# Shaping a nanobody against a PadR regulator

The target is a transcription regulator PadR N-terminal domain-containing protein from Eubacteriales.

Target sequence: MTLPLSAPMLDLLVLSVIAEEDAYGYQIGRIIKRASATMKDSALYPILKRLQENHFVETYDRQFQGRNRKYYTITDAGRQYLAELTEEWERYRTVVDDIVKGGNLS

Starting nanobody, numbered sequentially along the chain: EVQLVESGGGLVQPGRSLTLSCAASGFTVSSSSMGWYRQAPGKQRELVAAIFPRGTYYADSVKGRFTISRDNAKNSIYLQMNSLRPEDTALYYCAAFGVPDSYEPYWGQGTQVTVSS

Co-folded model of the target and the binder:
């Protein structure tokens, strides 16, 4: 069983993968499924489209194993958005850990 | 309902300044990521500047000349454009990213900036 991910969480994960190394959709999807095992490939591409439309990523074509593949690369604006998402994640994580540790009703 | 309304465009001479305004409704600007985009005739829309809760971004072509800012009391963002050049001529759009409960960007209708002698 996996916990569902919110849209900002998915943006964080997708941008984190692309920021480490340019990647195409299959590579990105494989990594994201580690956090959300029920995620379908068809759910990933709307996220990538939105990030591209917001100019947080760009695309280029590159041959890999004899096939043209659409690679994603993070932009400078995307790095700033990723930094913001990372900061929000750190705050979120701290609050969740605190609640889960208990003592909330004492 | 989310709405973005741009204003402040006009015709100016090279070297002059303009301030664009974007009034937002339906969400709070202070906690949002927003940007200014521009599109010249026959060209693709490009990101000019963005403002995030804790940072800003500027395209290389405008660094040092343009400044993005926000006014939380007026629920608005601004683009101060100094040292304007003819190549800055474009339709300028305000956009909001990651607005709660929406995966699609919200766009205004745009305000025209023309830099010409």
């Amino acid at each position: 069983m996996t916990l569902p991910l919110s849209a900002p969480m998915l943006d964080l994960l997708v941008l984190s993968v692309i920021a480490e190394e340019d990647a195409y959709g299959y590579q990105i999807g494989r990594i994201i499924k580690r956090a959300s095992a029920t995620m379908k490939d068809s759910a990933l591409y709307p996220i990538l489209k939105r990030l591209q439309e917001n100019h947080f990523v760009e695309t280029y074509d590159r041959q890999f194993q004899g096939r043209n593949r659409k690679y994603y690369t993070i932009t400078d604006a995307g790095r700033q958005y990723l930094a913001e998402l990372t900061e929000e994640w750190e705050r979120y994580r701290t609050v969740v850990d605190d609640i889960v540790k208990g003592g909330n009703l004492s | 309902e989310v709405q973005l309304v741009e204003s402040g465009g006009g015709l100016v001479q090279p070297g002059r300044s303009l301030t664009l305004s974007c009034a937002a409704s339906g969400f709070t600007v202070s906690s949002s990521s927003m940007g200014w985009y521009r599109q010249a005739p026959g060209k693709q829309r490009e990101l000019v500047a963005a403002i995030f809760p804790r940072g800003t971004y500027y395209a290389d072509s405008v660094k040092g000349r343009f400044t993005i800012s926000r006014d939380n009391a007026k629920n608005s963002i601004y683009l101060q454009m100094n040292s304007l050049r003819p190549e800055d001529t474009a339709l300028y759009y305000c956009a909001a990213f990651g607005v709660p409960d929406s995966y699609e960007p919200y766009w205004g209708q745009g305000t025209q900036v023309t830099v010409s002698s």

All structures and outcomes here come from computational prediction, and none from an assay.

## The CDR2 and CDR3 loops

Trial 1 makes R54S/F97I/P100G in the binder, removing a charge from CDR2 and two rings from CDR3. The starting design has no reliable pose, so the old contacts are unknown. The combination leaves predicted binding about the same. The pose stays uncertain, and the replacements are not kept.

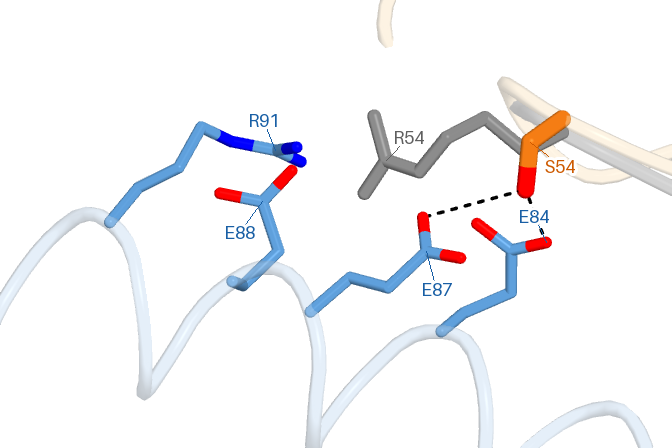
Binder R54S near target E84, E87, E88 and R91, with the old side chain gray, the new one orange and target residues blue. In every panel, a dashed line is a polar contact in that particular model; the text follows the consensus of the predictions, so the two can differ.

Trial 2 tries F97P alone on the same starting binder. If it is introduced, binding is expected to weaken. No dependable contacts explain this, though proline both removes an aromatic ring and constrains the base of CDR3.

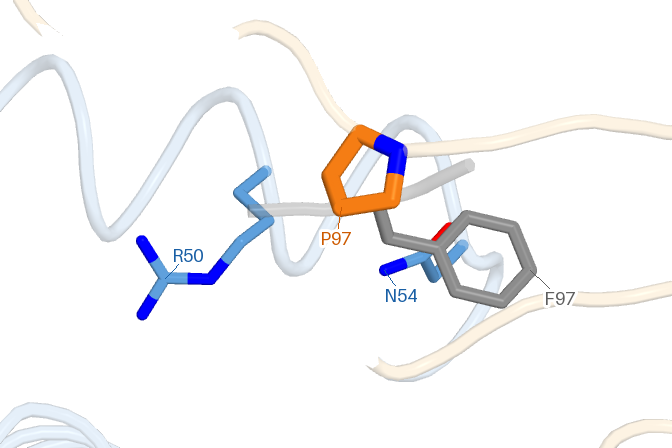
Binder F97P near target R50 and N54, with the old binder laid onto the new pose.

Trial 3, P53T/F97P/P105D, adds polar replacements for a proline in each loop. Their predicted effect together is weaker binding than the start. The pose is again unresolved, though F97P could account for the loss.

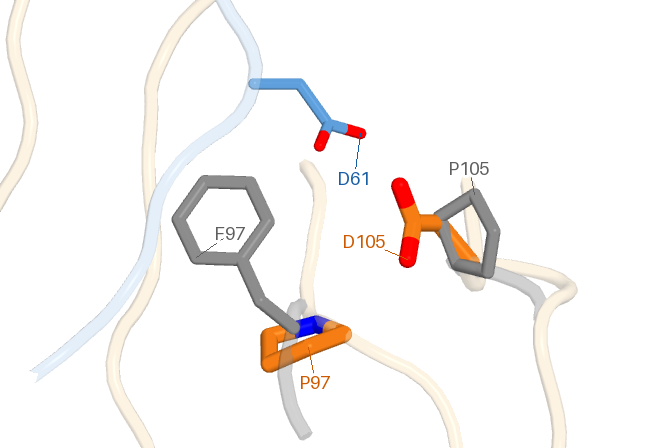
Binder F97P/P105D near target D61, with the old binder laid onto the new pose.

Trial 4, P53N/F97Q/Y103L, replaces a CDR2 proline and two CDR3 aromatics. The prediction is affinity-reducing. Without a trustworthy pose the cause is unclear, and the start remains the best design so far.

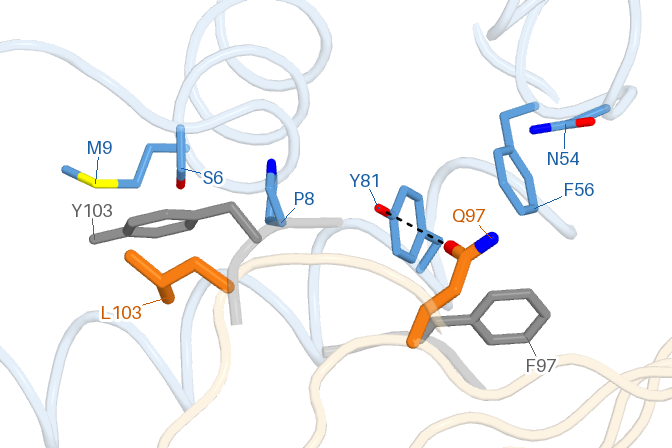
Binder F97Q/Y103L near target P8, M9, N54, F56 and Y81, with the old binder laid onto the new pose.

Trial 5, G98L, gives a hydrophobic side chain to a CDR3 glycine with no known partners. It strengthens predicted binding and is carried forward. The binder now has a defined pose, yet its L98 makes no consistent target contact. Leucine may help by restricting a loop that glycine leaves flexible.

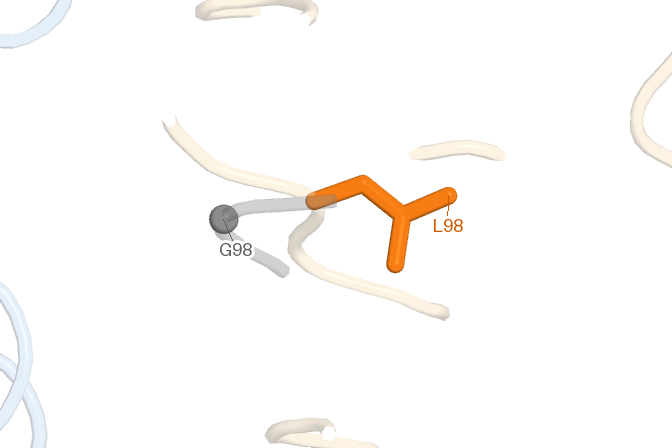
Binder G98L, with the old binder laid onto the new pose and no target residue close enough to draw.

## CDR2 and the target's acidic helix

Trial 6 makes F52I in CDR2, where phenylalanine rests against target Q80 and Y81. With this replacement, binding is predicted to weaken sharply. The pose becomes uncertain, suggesting that a branched aliphatic side chain cannot stand in for the flat ring against this helix.

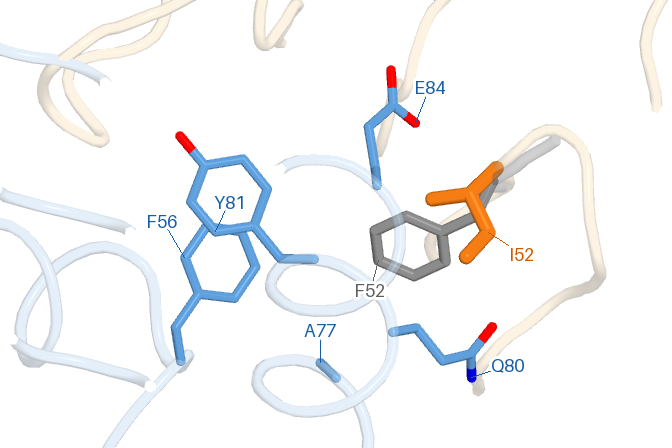
Binder F52I laid onto the earlier design's pose, near target F56, Q80, Y81 and E84.

Trial 7 is S31K/F52L/P53H. Binder S31, in CDR1, has no regular partner, while F52 meets target Q80 and Y81 and P53 lies against target E84. The modelled effect is much weaker binding, with no reliable pose. Losing the ring again is a plausible cause, though the other replacements may contribute.

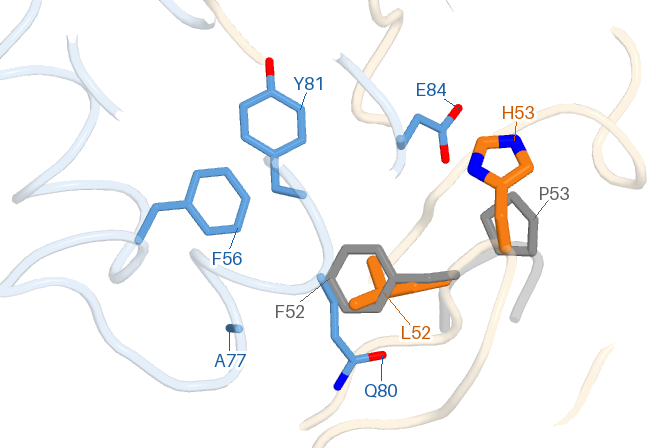
Binder F52L/P53H laid onto the earlier design's pose, near target F56, Q80, Y81 and E84.

Trial 8, S31Y/R54N, changes the same serine and the CDR2 arginine that forms a salt bridge with target E87. The pair is computed to be strongly affinity-reducing. New contacts cannot be assigned, but a short, neutral asparagine cannot make that salt bridge, which may explain the loss.

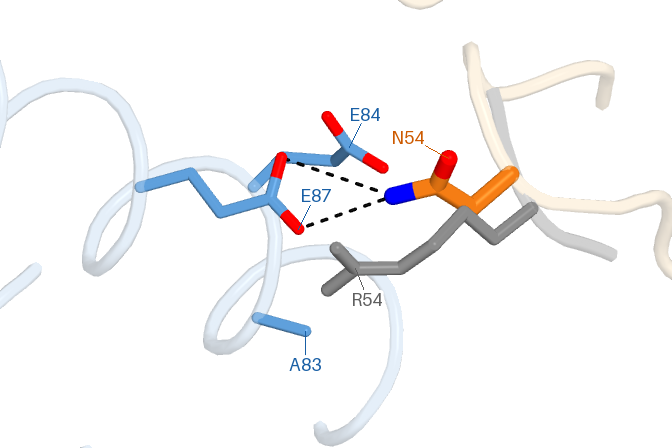
Binder R54N near target A83, E84 and E87.

Trial 9, S31D/R54S/F97P, alters both positions again, along with binder F97, which sits against target N54, F56 and Y81. It greatly weakens predicted binding and leaves the pose unresolved. Removing both a salt bridge and aromatic packing probably contributes. The G98L variant remains the best design so far.

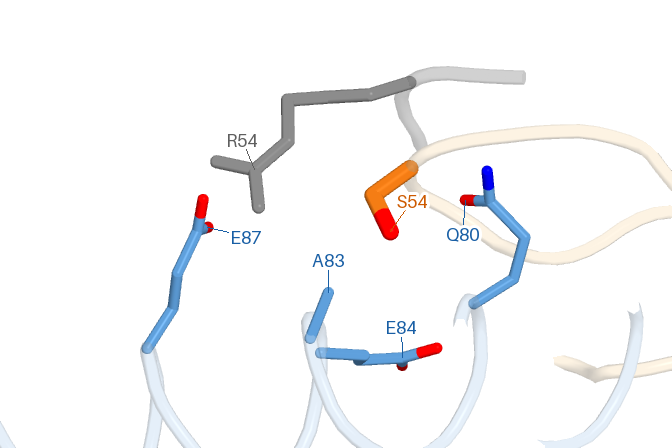
Binder R54S near target Q80, A83, E84 and E87.

## Around target N54 and the neighbouring helices

Trial 10 makes E104K/P105T in CDR3. Both old residues graze target R50, and the proline also brushes target N54. With this pair, binding is expected to improve, and both replacements are kept.

Binder T105 now lies against target N54 and hydrogen-bonds to it, while K104 remains peripheral. Binder R54 also trades its salt bridge with target E87 for one with E88. Threonine, unlike proline, can donate hydrogen bonds and is the likelier source of the gain, although it is not tested alone.

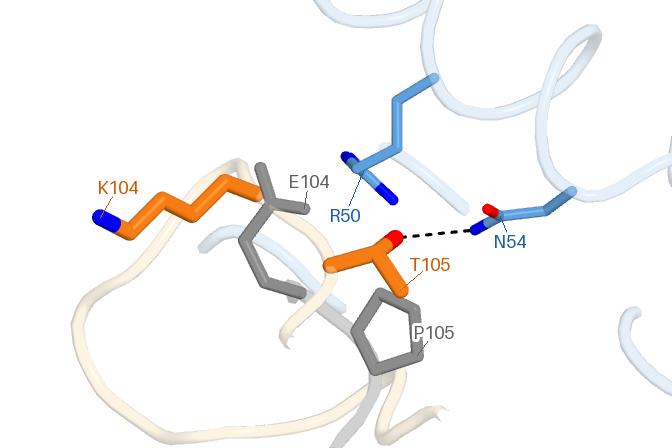
Binder E104K/P105T near target R50 and N54.

Trial 11 is G55M/F97Y. The CDR2 glycine hardly reaches target E84, and the phenylalanine rests on target N54 and F56. The predicted effect is stronger binding, so this becomes the best design so far.

Binder M55 covers target A83 and E84, and Y97 retains the ring's partners. Binder L98 exchanges a contact with target Y81 for packing against A7 and R50. Added packing may explain the gain, but neither replacement can take sole credit.

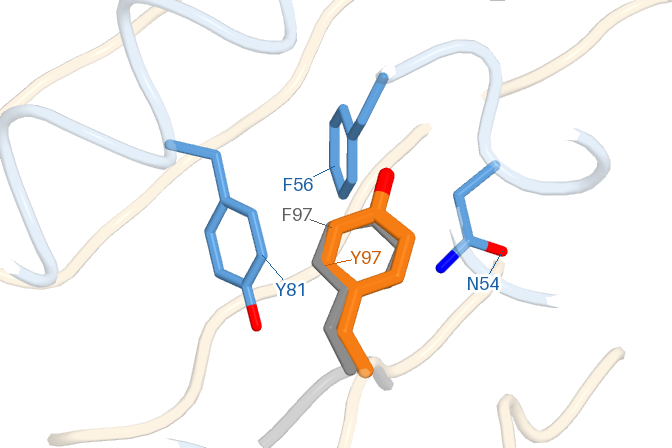
Binder F97Y near target N54, F56 and Y81.

Trial 12, L98G, removes the leucine now nestled against target A7, P8 and R50. The prediction is affinity-reducing. Glycine holds no lasting contact, and a new one between binder M55 and target Q80 does not compensate. Leucine stays, probably supplying nonpolar packing as well as loop restraint.

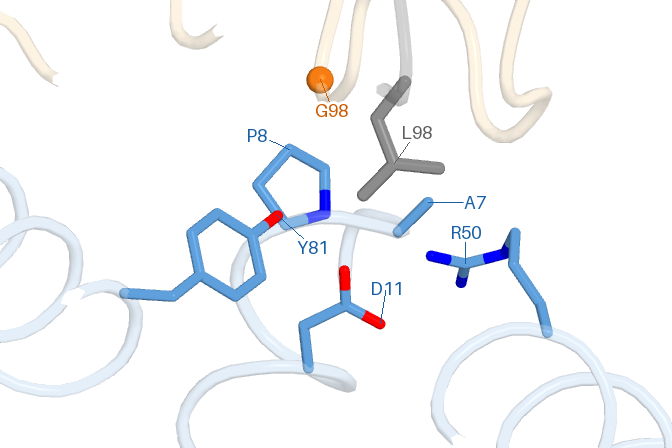
Binder L98G near target A7, P8, D11, R50 and Y81.

Trial 13 is R54S/Y97P/K104E. Binder R54 forms salt bridges with target E84 and E88 and leans on E87, despite the like charge of target R91 nearby. Binder Y97 meets target N54 and F56, and K104 skims target R50. Together the replacements greatly weaken predicted binding. No reliable pose remains, plausibly because both the arginine's charge and the aromatic ring are gone.

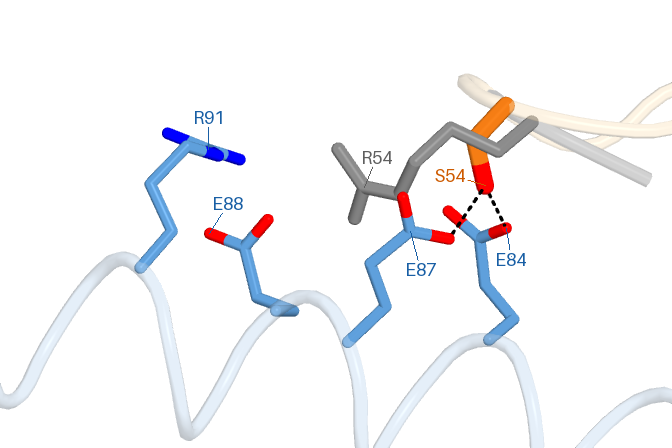
Binder R54S near target E84, E87, E88 and R91.

## The target A7 and Q80 sides of the interface

Trial 14 is M55S/S102T/Y103N. Binder M55 lies on target A83 and E84. In CDR3, S102 grazes target A7, while Y103 packs against it and makes a backbone hydrogen bond to target R50. If these replacements are introduced, binding is predicted to improve, and all are carried forward.

Binder S55 hydrogen-bonds to target Q80 and E84, T102 remains marginal, and N103 keeps the backbone bond without the packing. A small hydroxyl side chain may suit this polar stretch of helix better than methionine, though the CDR3 changes could also matter.

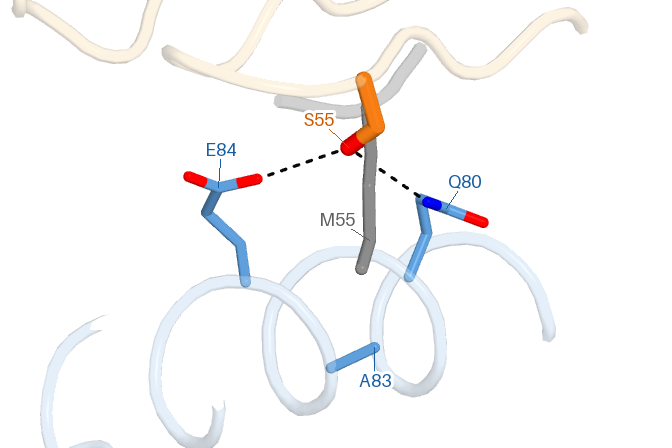
Binder M55S near target Q80, A83 and E84.

Trial 15, Y97W/N103L, enlarges the ring on target N54 and F56 and replaces the asparagine bonded to target R50. The computed effect is much weaker binding.

Binder W97 keeps target F56 but loses N54. Binder L103 retains the backbone bond and reaches target A7, while L98 swaps target R50 for D11. Tryptophan may be too bulky for this site, although its effect is not isolated.

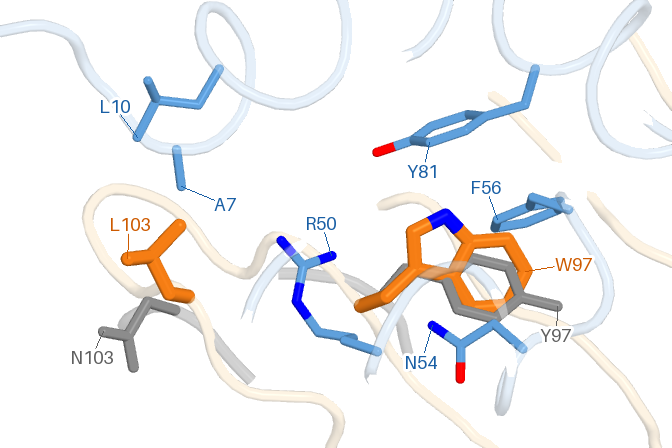
Binder Y97W/N103L near target A7, R50, N54, F56 and Y81.

Trial 16, Y97P/L98G, replaces the tyrosine on target N54 and F56 and the leucine on target A7, P8 and R50. It is predicted to be strongly affinity-reducing. Proline keeps the tyrosine's partners, but glycine only brushes target R50, and binder N103 loses its backbone bond. Reduced packing and an altered CDR3 backbone are likely causes.

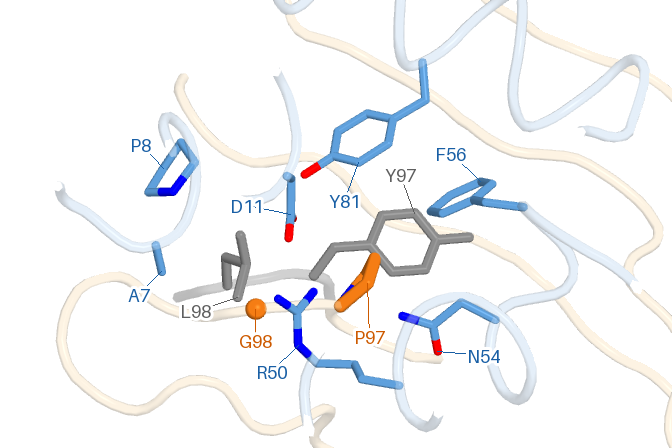
Binder Y97P/L98G near target A7, P8, R50, N54 and F56.

Trial 17 is T56I/Y57T/Y97L. In CDR2, T56 lightly touches target Q80 and Y57 covers target D76 and A77, while in CDR3, Y97 meets target N54 and F56. The combination weakens predicted binding.

Binder I56 stays marginal, T57 rests on target A77 and Q80, and L97 keeps only target F56. Binder T105 also stops packing against target N54, and N103 trades its bond to target R50 for contact with A7. The smaller side chains may support both loops less well than the rings do.

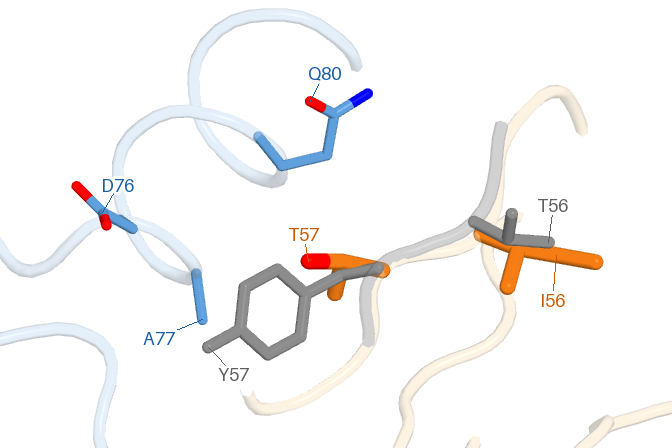
Binder T56I/Y57T near target D76, A77 and Q80.

## The whole interface

The best design overall comes from trial 14 and carries G55S/F97Y/G98L/S102T/Y103N/E104K/P105T. It is predicted to bind far better than the start, with a confidently modelled interface.

Final sequence: EVQLVESGGGLVQPGRSLTLSCAASGFTVSSSSMGWYRQAPGKQRELVAAIFPRSTYYADSVKGRFTISRDNAKNSIYLQMNSLRPEDTALYYCAAYLVPDTNKTYWGQGTQVTVSS

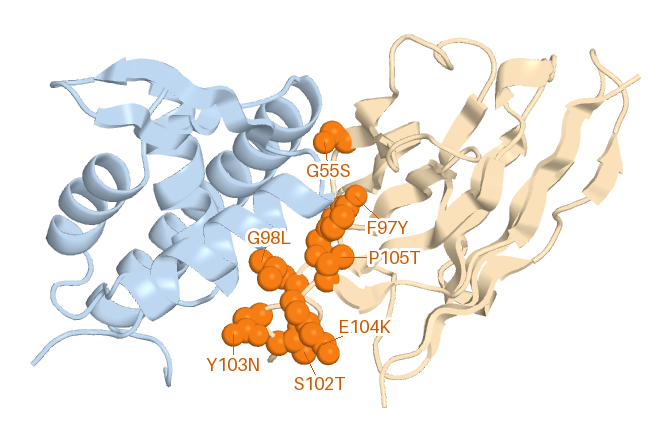
The final complex, with the target pale blue, the binder pale orange and side chains that differ from the start as orange spheres.

In CDR2, the predictions favor aromatic F52 against target F56, Q80, Y81 and E84, and positively charged R54 among target E84, E87 and E88. Beside them, the binder's small, polar S55 bonds to target Q80 and E84, and its Y57 ring covers target D76 and A77. Framework residues Y37, R45 and L47, never varied here, gather around target H55.

In CDR3, they favor phenylalanine or tyrosine at 97 against target N54 and F56, leucine at 98 against target A7, P8 and R50, and a hydrogen-bonding threonine at 105 beside target N54. Binder position 103 makes a backbone bond to target R50 with several different side chains.

The predictions argue most directly against losing the ring at binder position 52, or placing proline at 97 or glycine at 98. Combined replacements also suggest avoiding a neutral residue at 54 and tryptophan or leucine at 97.